Exploring a miniature binder against an HMA domain

A phenylalanine sits exposed on one strand of the target, an HMA domain-containing protein from Neisseriaceae. Around it lies a mixed surface of polar and oily side chains, with the first residues of the chain close by.

The target sequence: MSQSKMTITGLSNKADADKVAENTASVVGVKFVNVNYEQGFAIITHGDDFDAEAFKAAVNNLGFTAA

The starting binder, a helical protein of 94 residues: SSPEEDFREFYKELEKKNLSDVDVALMVFTIVSYLFKEFPDEVERIKEFLRNFFKENPEVREILKNNVGELEKMAKQNDKQSLVYLEKLKEIIN

Structure prediction before any mutation:
């Protein structure tokens, strides 16, 4: 069990944060996602099998930018 | 696995990182939120475990207390349950 912090740009409101959390929940290894849209980051609780590139892709597909 | 095992594994990994106090607080709040969500029938067990953890690790307790404002910002920007989880954590570290 570990955690990652990812920068996410393009978030404007809580609805955007909800979209990120909802659409990244199924990414391999993801167990819990907290999003701060005002400062533009997520804290991700994940296993050792966490697919960080798939997480970034899911965020990018929503129109935001994950780094 | 148990909530205690998940938390201890998390903390072992956290200690390997060179994190700011704010990031420590955010990551601890996030794992605690996960535990309350994943083990909803074990709230009192989780609370008792965390009370003992913070007694043994007062520096982590102080980091959380000093950064409650940032934790409130995070909780407010997530689902309604995040505020409930934060209130439980605040009771534990008070």
């Amino acid at each position: 069990m570990s955690q990652s912090k990812m920068t996410i740009t393009g978030l404007s409101n809580k609805a955007d944060a909800d979209k990120v959390a909802e659409n990244t929940a199924s990414v391999v290894g993801v167990k819990f996602v907290n999003v701060n849209y005002e400062q533009g980051f997520a804290i991700i609780t994940h296993g050792d099998d966490f697919d960080a590139e798939a997480f970034k892709a899911a965020v990018n597909n929503l129109g935001f930018t994950a780094a | 696995s148990s909530p205690e095992e998940d938390f201890r594994e998390f903390y072992k990994e956290l200690e390997k990182k060179n994190l700011s106090d704010v990031d420590v607080a955010l990551m601890v709040f996030t794992i605690v939120s996960y535990l309350f969500k994943e083990f909803p029938d074990e709230v009192e067990r989780i609370k008792e475990f965390l009370r003992n953890f913070f007694k043994e690790n007062p520096e982590v307790r102080e980091i959380l207390k000093n950064n409650v404002g940032e934790l409130e910002k995070m909780a407010k920007q997530n689902d309604k349950q995040s505020l409930v989880y934060l209130e439980k954590l605040k009771e534990i570290i008070n």

All structures and binding effects here were computed rather than measured, and may be mistaken. Each round altered the parent sequence, the best design up to that point, and was compared with it. Replaced residues always belong to the binder, and the partners they touch to the target.

Round 1 made Met27Arg+Ser82Gln. Met27, in the second helix, lay against target Gln3 with a backbone hydrogen bond to it; Ser82, in the fifth, only grazed Asn34. The predicted binding call was a large gain, and the variant became the parent sequence. Arg27 additionally reached Ile43, while Gln82 met Phe32 and hydrogen-bonded to Asn34. Longer reach probably helped, though the credit cannot be divided.

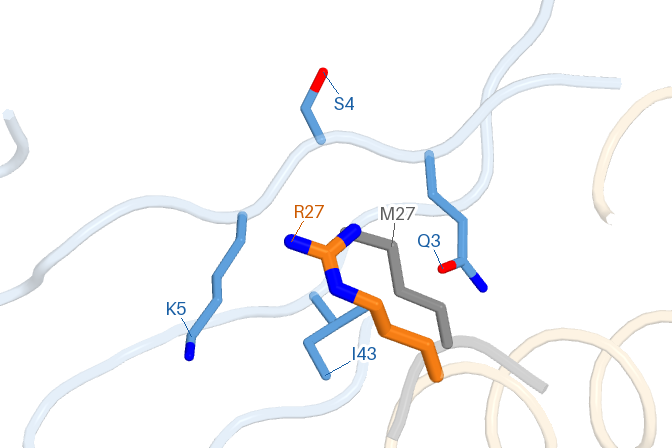
Met27Arg near target Gln3, Lys5 and Ile43, with the old side chain gray, the new one orange and target residues blue. Dashes in these pictures mark polar contacts in a single prediction; the text counts only contacts that most of the models share.

Round 2 made Arg27Gln+Ile31Thr+Gln77His. Arg27 held target Gln3 and Ile43, Ile31 touched Met1, and Gln77, in the fourth helix, hydrogen-bonded to the backbone of Tyr37 and Glu38. Here the replacements sharply lowered predicted binding and were dropped. Thr31 traded Met1 for a bond to Gln3, and His77 bonded to Glu38, but the backbone bonds at 27 and 77 disappeared. The new bonds apparently made poor substitutes.

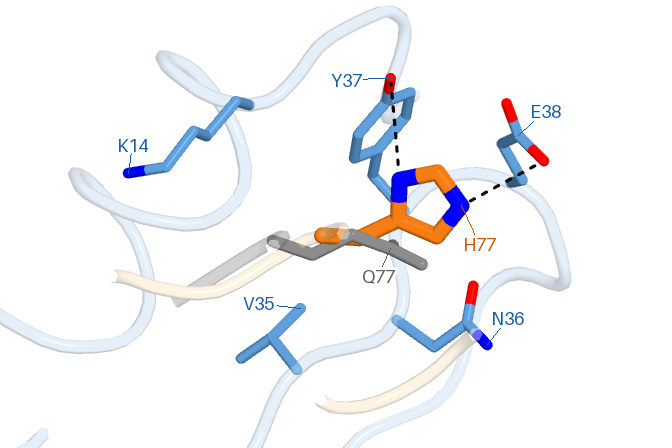
Gln77His beside target Asn36, Tyr37 and Glu38.

Round 3 made Glu9Gln+Leu26Ile+Met74Thr. Glu9, in the first helix, bonded to the backbone of target Met1 near the like-charged Asp48; Leu26 touched Phe41; Met74 spanned Asn34, Asn36 and Phe41. The replacements rendered the binder less potent in the prediction, so the parent sequence stayed. Gln9 kept its bond without the charge, but Ile26 scarcely reached the target and Thr74 retained only Asn34. Thinner packing may have outweighed any relief from repulsion.

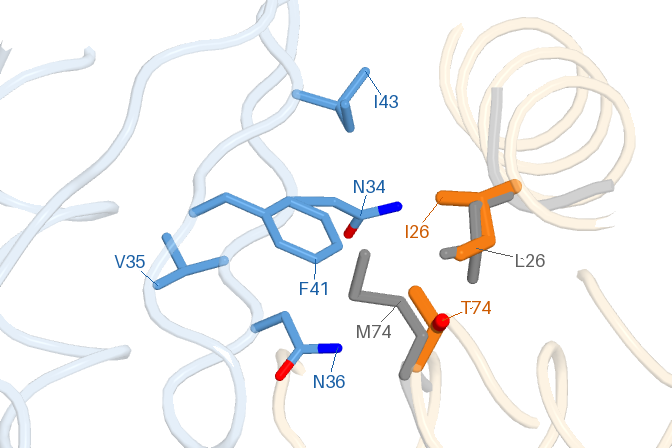
Met74Thr and Leu26Ile near target Asn34, Asn36 and Phe41.

Round 4 made Glu9Tyr+Lys37Leu+Asn78Leu. Glu9 held target Met1, Lys37 leaned on Phe32, and Asn78, in a loop, bonded to Lys14 and the backbone of Val35. In silico, affinity declined steeply, and the variant was discarded. The binder adopted a different pose, with Tyr9 by Asn36, Leu37 by Gln3 and Leu78 by Ser2. Leucine's side chain cannot hydrogen-bond, which may have helped unseat the original arrangement.

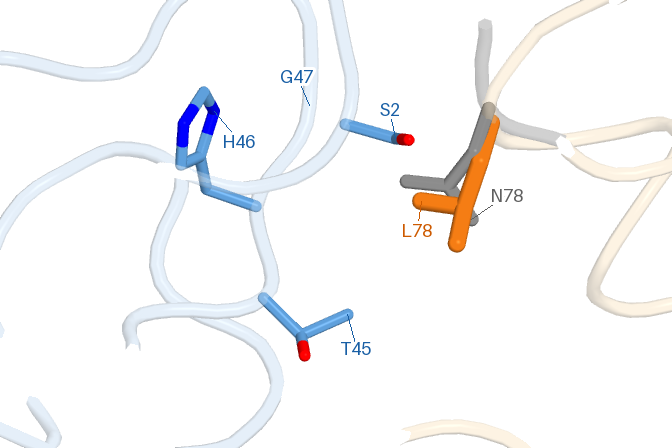
Asn78Leu near target Ser2, with the old binder laid onto the new pose.

Round 5 made Arg27Met+Gln82Leu, replacing the arginine against target Gln3 and Ile43 and the glutamine against Phe32 and Asn34. The mutant's predicted binding was greatly diminished, and it was set aside. Met27 no longer reached Ile43; Leu82 kept Phe32 but lost the Asn34 bond. Oily contact with Phe32 therefore seemed insufficient, although either replacement could have caused the loss.

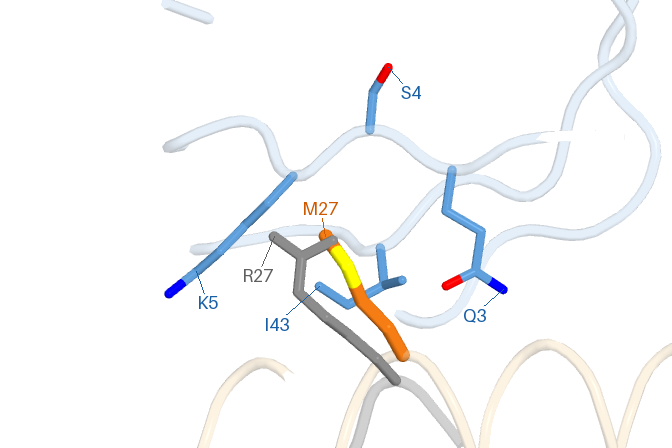
Arg27Met near target Gln3 and Ile43.

Round 6 made Glu9Ala+Phe10Gln. Glu9 bonded to the backbone of target Met1, as did Phe10's own backbone, and Phe10 also rested on Gln3. For this variant, predicted affinity fell far below that of the parent sequence, which was kept. Ala9 hardly touched Met1, and Gln10 shifted to Met1, Ser2 and a bond with Thr45. Losing the grip on the target's terminal backbone is a plausible cause.

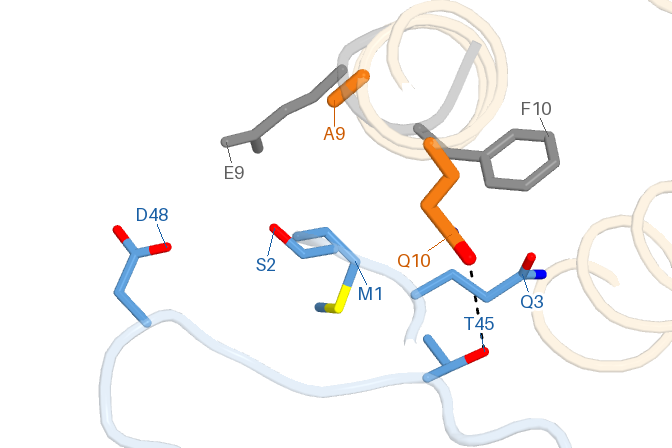
Phe10Gln and Glu9Ala near target Met1, Ser2 and Thr45.

Round 7 made Glu9Tyr+Ile31Val+Asn78Ile. Glu9 and Ile31 contacted target Met1, while Asn78 held Lys14, Asn34 and Val35. The computed binding call was a large loss, and nothing was retained. The pose changed again: Tyr9 moved to Val35 and Asn36, Ile78 to Met1 and Ser2, and Val31 had no steady partner. Both rearranged variants combined Tyr9 with an oily residue at 78, so either feature might be responsible.

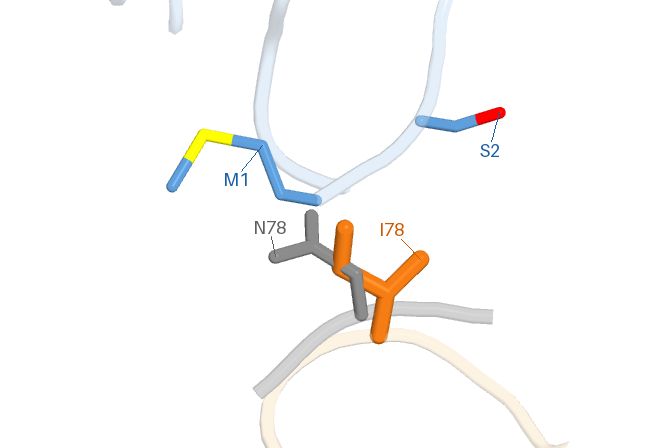
Asn78Ile near target Met1 and Ser2, with the old binder superposed on the new pose.

Round 8 made Ile31Ala+Met74Ser+Tyr85Trp. Ile31 touched target Met1, Met74 covered Asn34, Asn36 and Phe41, and Tyr85 lay on Phe32. Here the replacements lowered modelled binding severely and were abandoned. Trp85 still met Phe32, but Ala31 and Ser74 only brushed the target, and binder residues 9 and 10 lost their bonds to Met1. The small side chains probably left the interface underfilled.

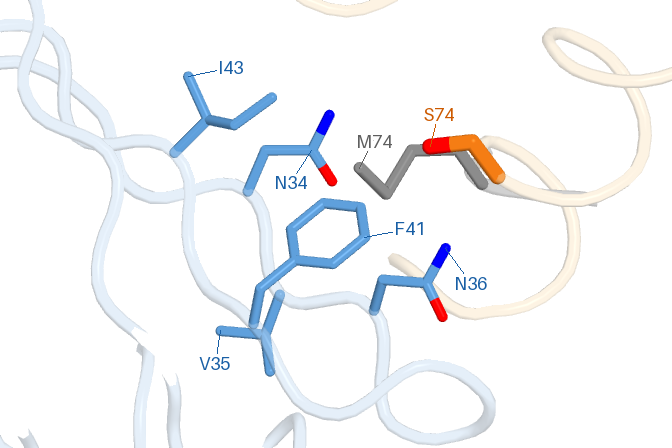
Met74Ser facing target Asn34, Asn36 and Phe41.

Round 9 made Phe10Leu+Thr30Met+Tyr34Asp. Phe10 held target Met1 and Gln3; Thr30 touched Phe32 and Ile43 and bonded to Asn34; Tyr34 covered Met1, Lys31, Phe32 and Thr45. The replacements rendered the binder less potent by prediction and went no further. Leu10 and Met30 lacked their predecessors' hydrogen bonds. Asp34 bonded to target Asn34 and Thr45, but a small carboxylate presumably could not replace a broad ring.

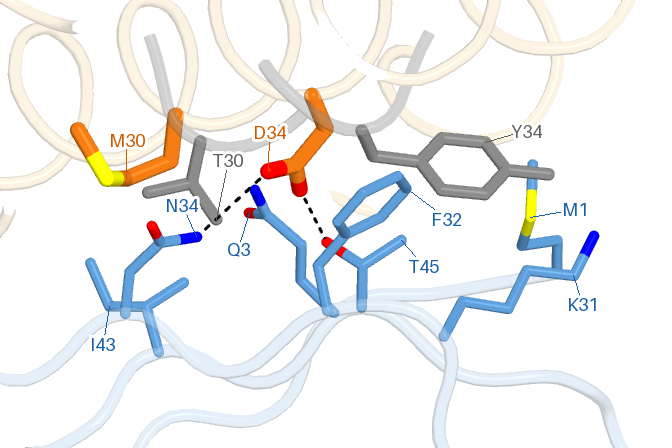
Thr30Met and Tyr34Asp near target Phe32, Asn34 and Thr45.

Round 10 made Phe10Asn+Arg27Leu+Ile31Val, all at positions gathered around target Met1 and Gln3. In silico, affinity declined heavily, leaving the parent sequence in place. The complex could not be modelled with confidence, so there were no trustworthy contacts to explain the result.

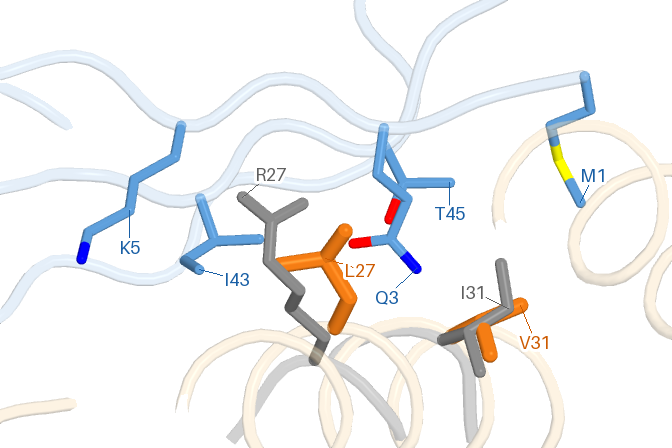
Arg27Leu and Ile31Val near target Met1, Gln3 and Ile43.

Round 11 made Ile31Met+Glu42Gln+Met74Leu. Ile31 touched target Met1, Glu42 sat in a loop without a steady partner, and Met74 lay across Asn34, Asn36 and Phe41. The mutant's predicted binding was enhanced, and it became the parent sequence. Met31 kept Met1, Gln42 remained out of contact, and Leu74 kept both asparagines while giving up Phe41. The contacts do not explain the gain, though leucine's lower flexibility might have contributed.

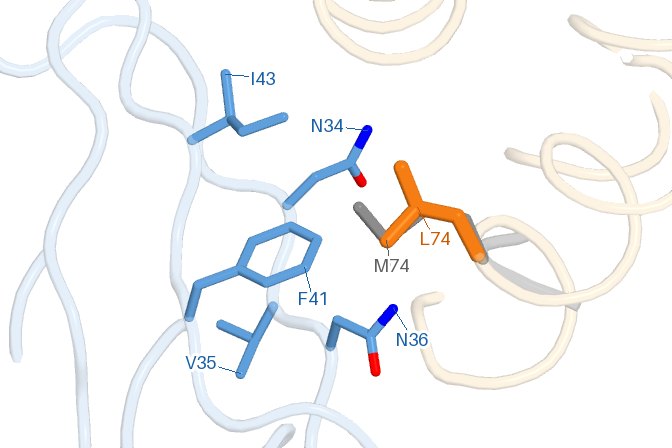
Met74Leu near target Asn34, Asn36 and Phe41.

Round 12 made Leu19Val+Gln81Glu, in a loop and the fifth helix, where neither residue steadily touched the target. For this variant, predicted affinity stayed about level, and the parent sequence was kept. The new side chains also stayed clear of the target, probably explaining the indifference.

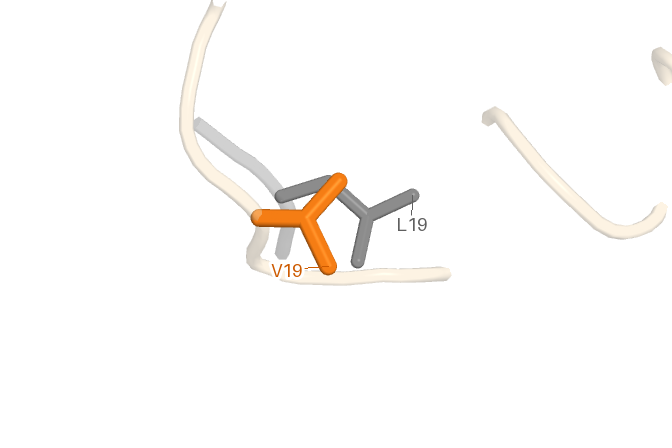
Leu19Val, with no target residue close enough to draw.

Round 13 made Glu9Ile+Arg27Ala+Leu74Val. Glu9 bonded to target Met1, Arg27 held Gln3 and Ile43, and Leu74 touched Asn34 and Asn36. The predicted binding call was a large loss, so the variant was dropped. Val74 kept the same partners, but Ile9 lost its hydrogen bond, and Ala27 lost both its backbone bond and Ile43. This suggests trouble mainly at positions 9 and 27.

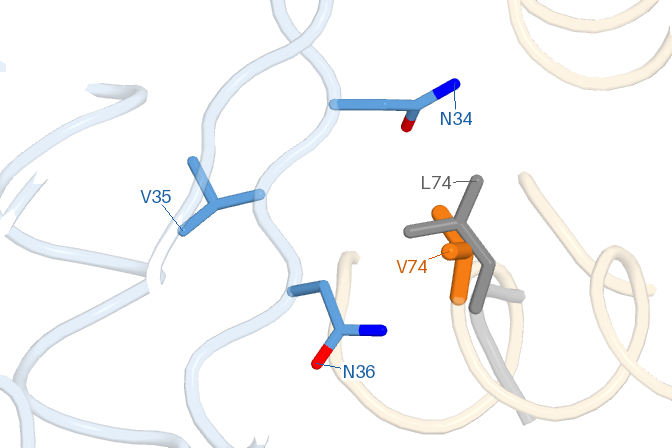
Leu74Val beside target Asn34 and Asn36.

Round 14 made Asp6Tyr+Phe10Ser+Lys37Tyr. Asp6 touched target Met1, Phe10 held Met1 and Gln3, and Lys37 lay against Phe32. Here the replacements strongly lowered predicted binding and were not kept. The tyrosines preserved the old contacts, but Ser10 only skimmed Met1, and binder Glu9 and Met31 also let go of it. Phenylalanine's bulk may have supported that whole corner.

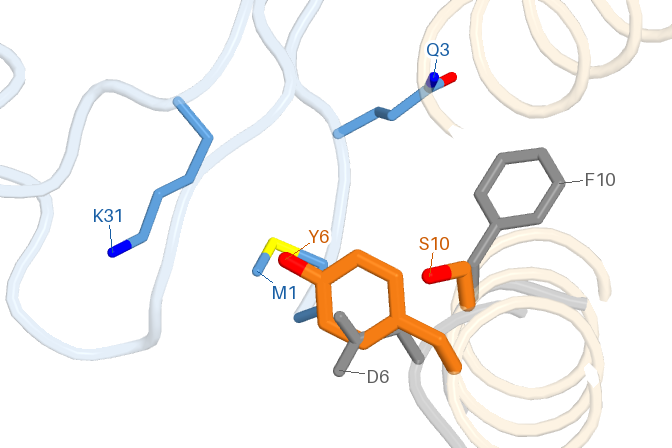
Phe10Ser and Asp6Tyr near target Met1 and Gln3.

Round 15 made Asn52Lys+Leu71Ile+Gln82Asn. Asn52 and Leu71, in the third and fourth helices, had no steady target partners; Gln82 touched Phe32 and bonded to Asn34. The replacements rendered the binder more potent in the prediction, giving a new parent sequence. Asn82 kept the bond but released Phe32, and the other two remained out of contact. A shorter amide might form that bond with less loss of freedom, but effects within the binder could equally be responsible.

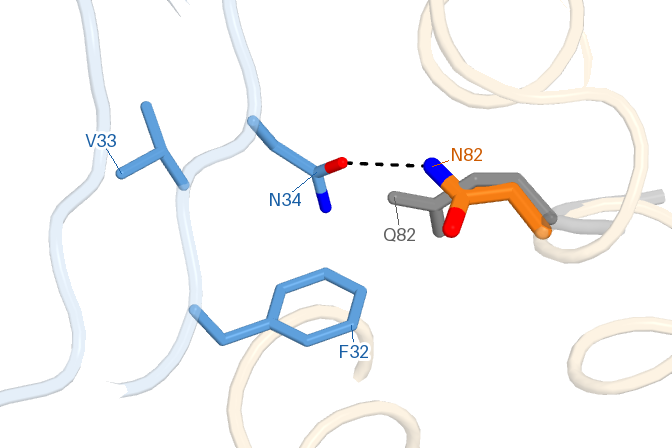
Gln82Asn near target Phe32 and Asn34.

Round 16 made Leu74Phe+Asn82Gln. Leu74 touched target Asn34 and Asn36, and Asn82 bonded to Asn34. In silico, affinity declined, and the parent sequence stood. Phe74 spread onto Val35, Phe41 and Ile43, and Gln82 regained Phe32, yet binder Arg27 lost its packing against Gln3 and Tyr85 left Phe32. The added bulk may have displaced useful contacts elsewhere.

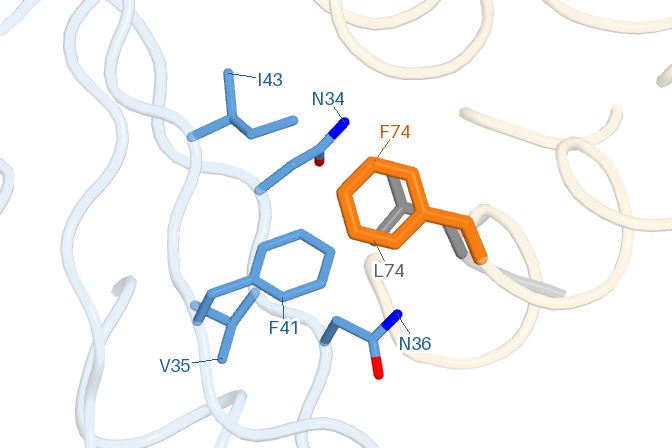
Leu74Phe near target Asn34, Val35, Phe41 and Ile43.

The best design came from round 15 and was predicted to bind far better than the start, with a confidently modelled interface. It carried Met27Arg+Ile31Met+Glu42Gln+Asn52Lys+Leu71Ile+Met74Leu+Ser82Asn.

Its sequence: SSPEEDFREFYKELEKKNLSDVDVALRVFTMVSYLFKEFPDQVERIKEFLRKFFKENPEVREILKNNVGEIEKLAKQNDKQNLVYLEKLKEIIN

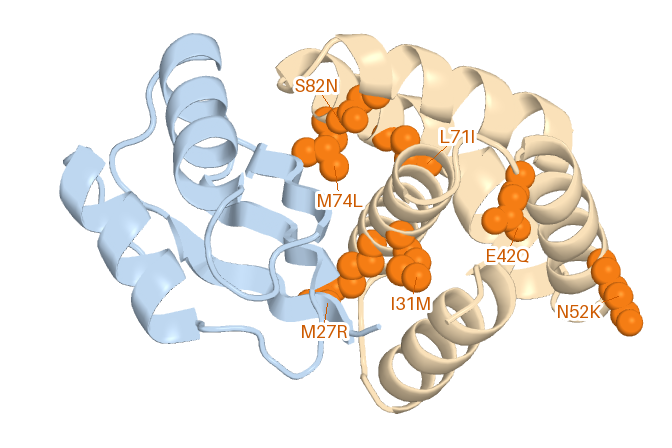
The final complex, with the target pale blue, the binder pale orange and side chains that differ from the start as orange spheres.

Because replacements came in groups, the advice for any single position is an inference. Around target Met1 and Gln3, the predictions favor binder Glu9 and Phe10 holding the backbone, a sizeable oily residue such as methionine at 31, and the long Arg27 reaching Ile43. In the middle, they favor Thr30 and an amide at 82 bonding to target Asn34, with binder Tyr34 and Tyr85 against Phe32 and a medium-sized leucine at 74. At the far edge, they favor Gln77 and Asn78 bonding to the target backbone at Val35, Tyr37 and Glu38. They disfavor shrinking positions 10, 27 or 31, putting very small or bulky residues at 74, and exchanging the hydrogen-bonding residues at 9, 78 or 82 for oily ones.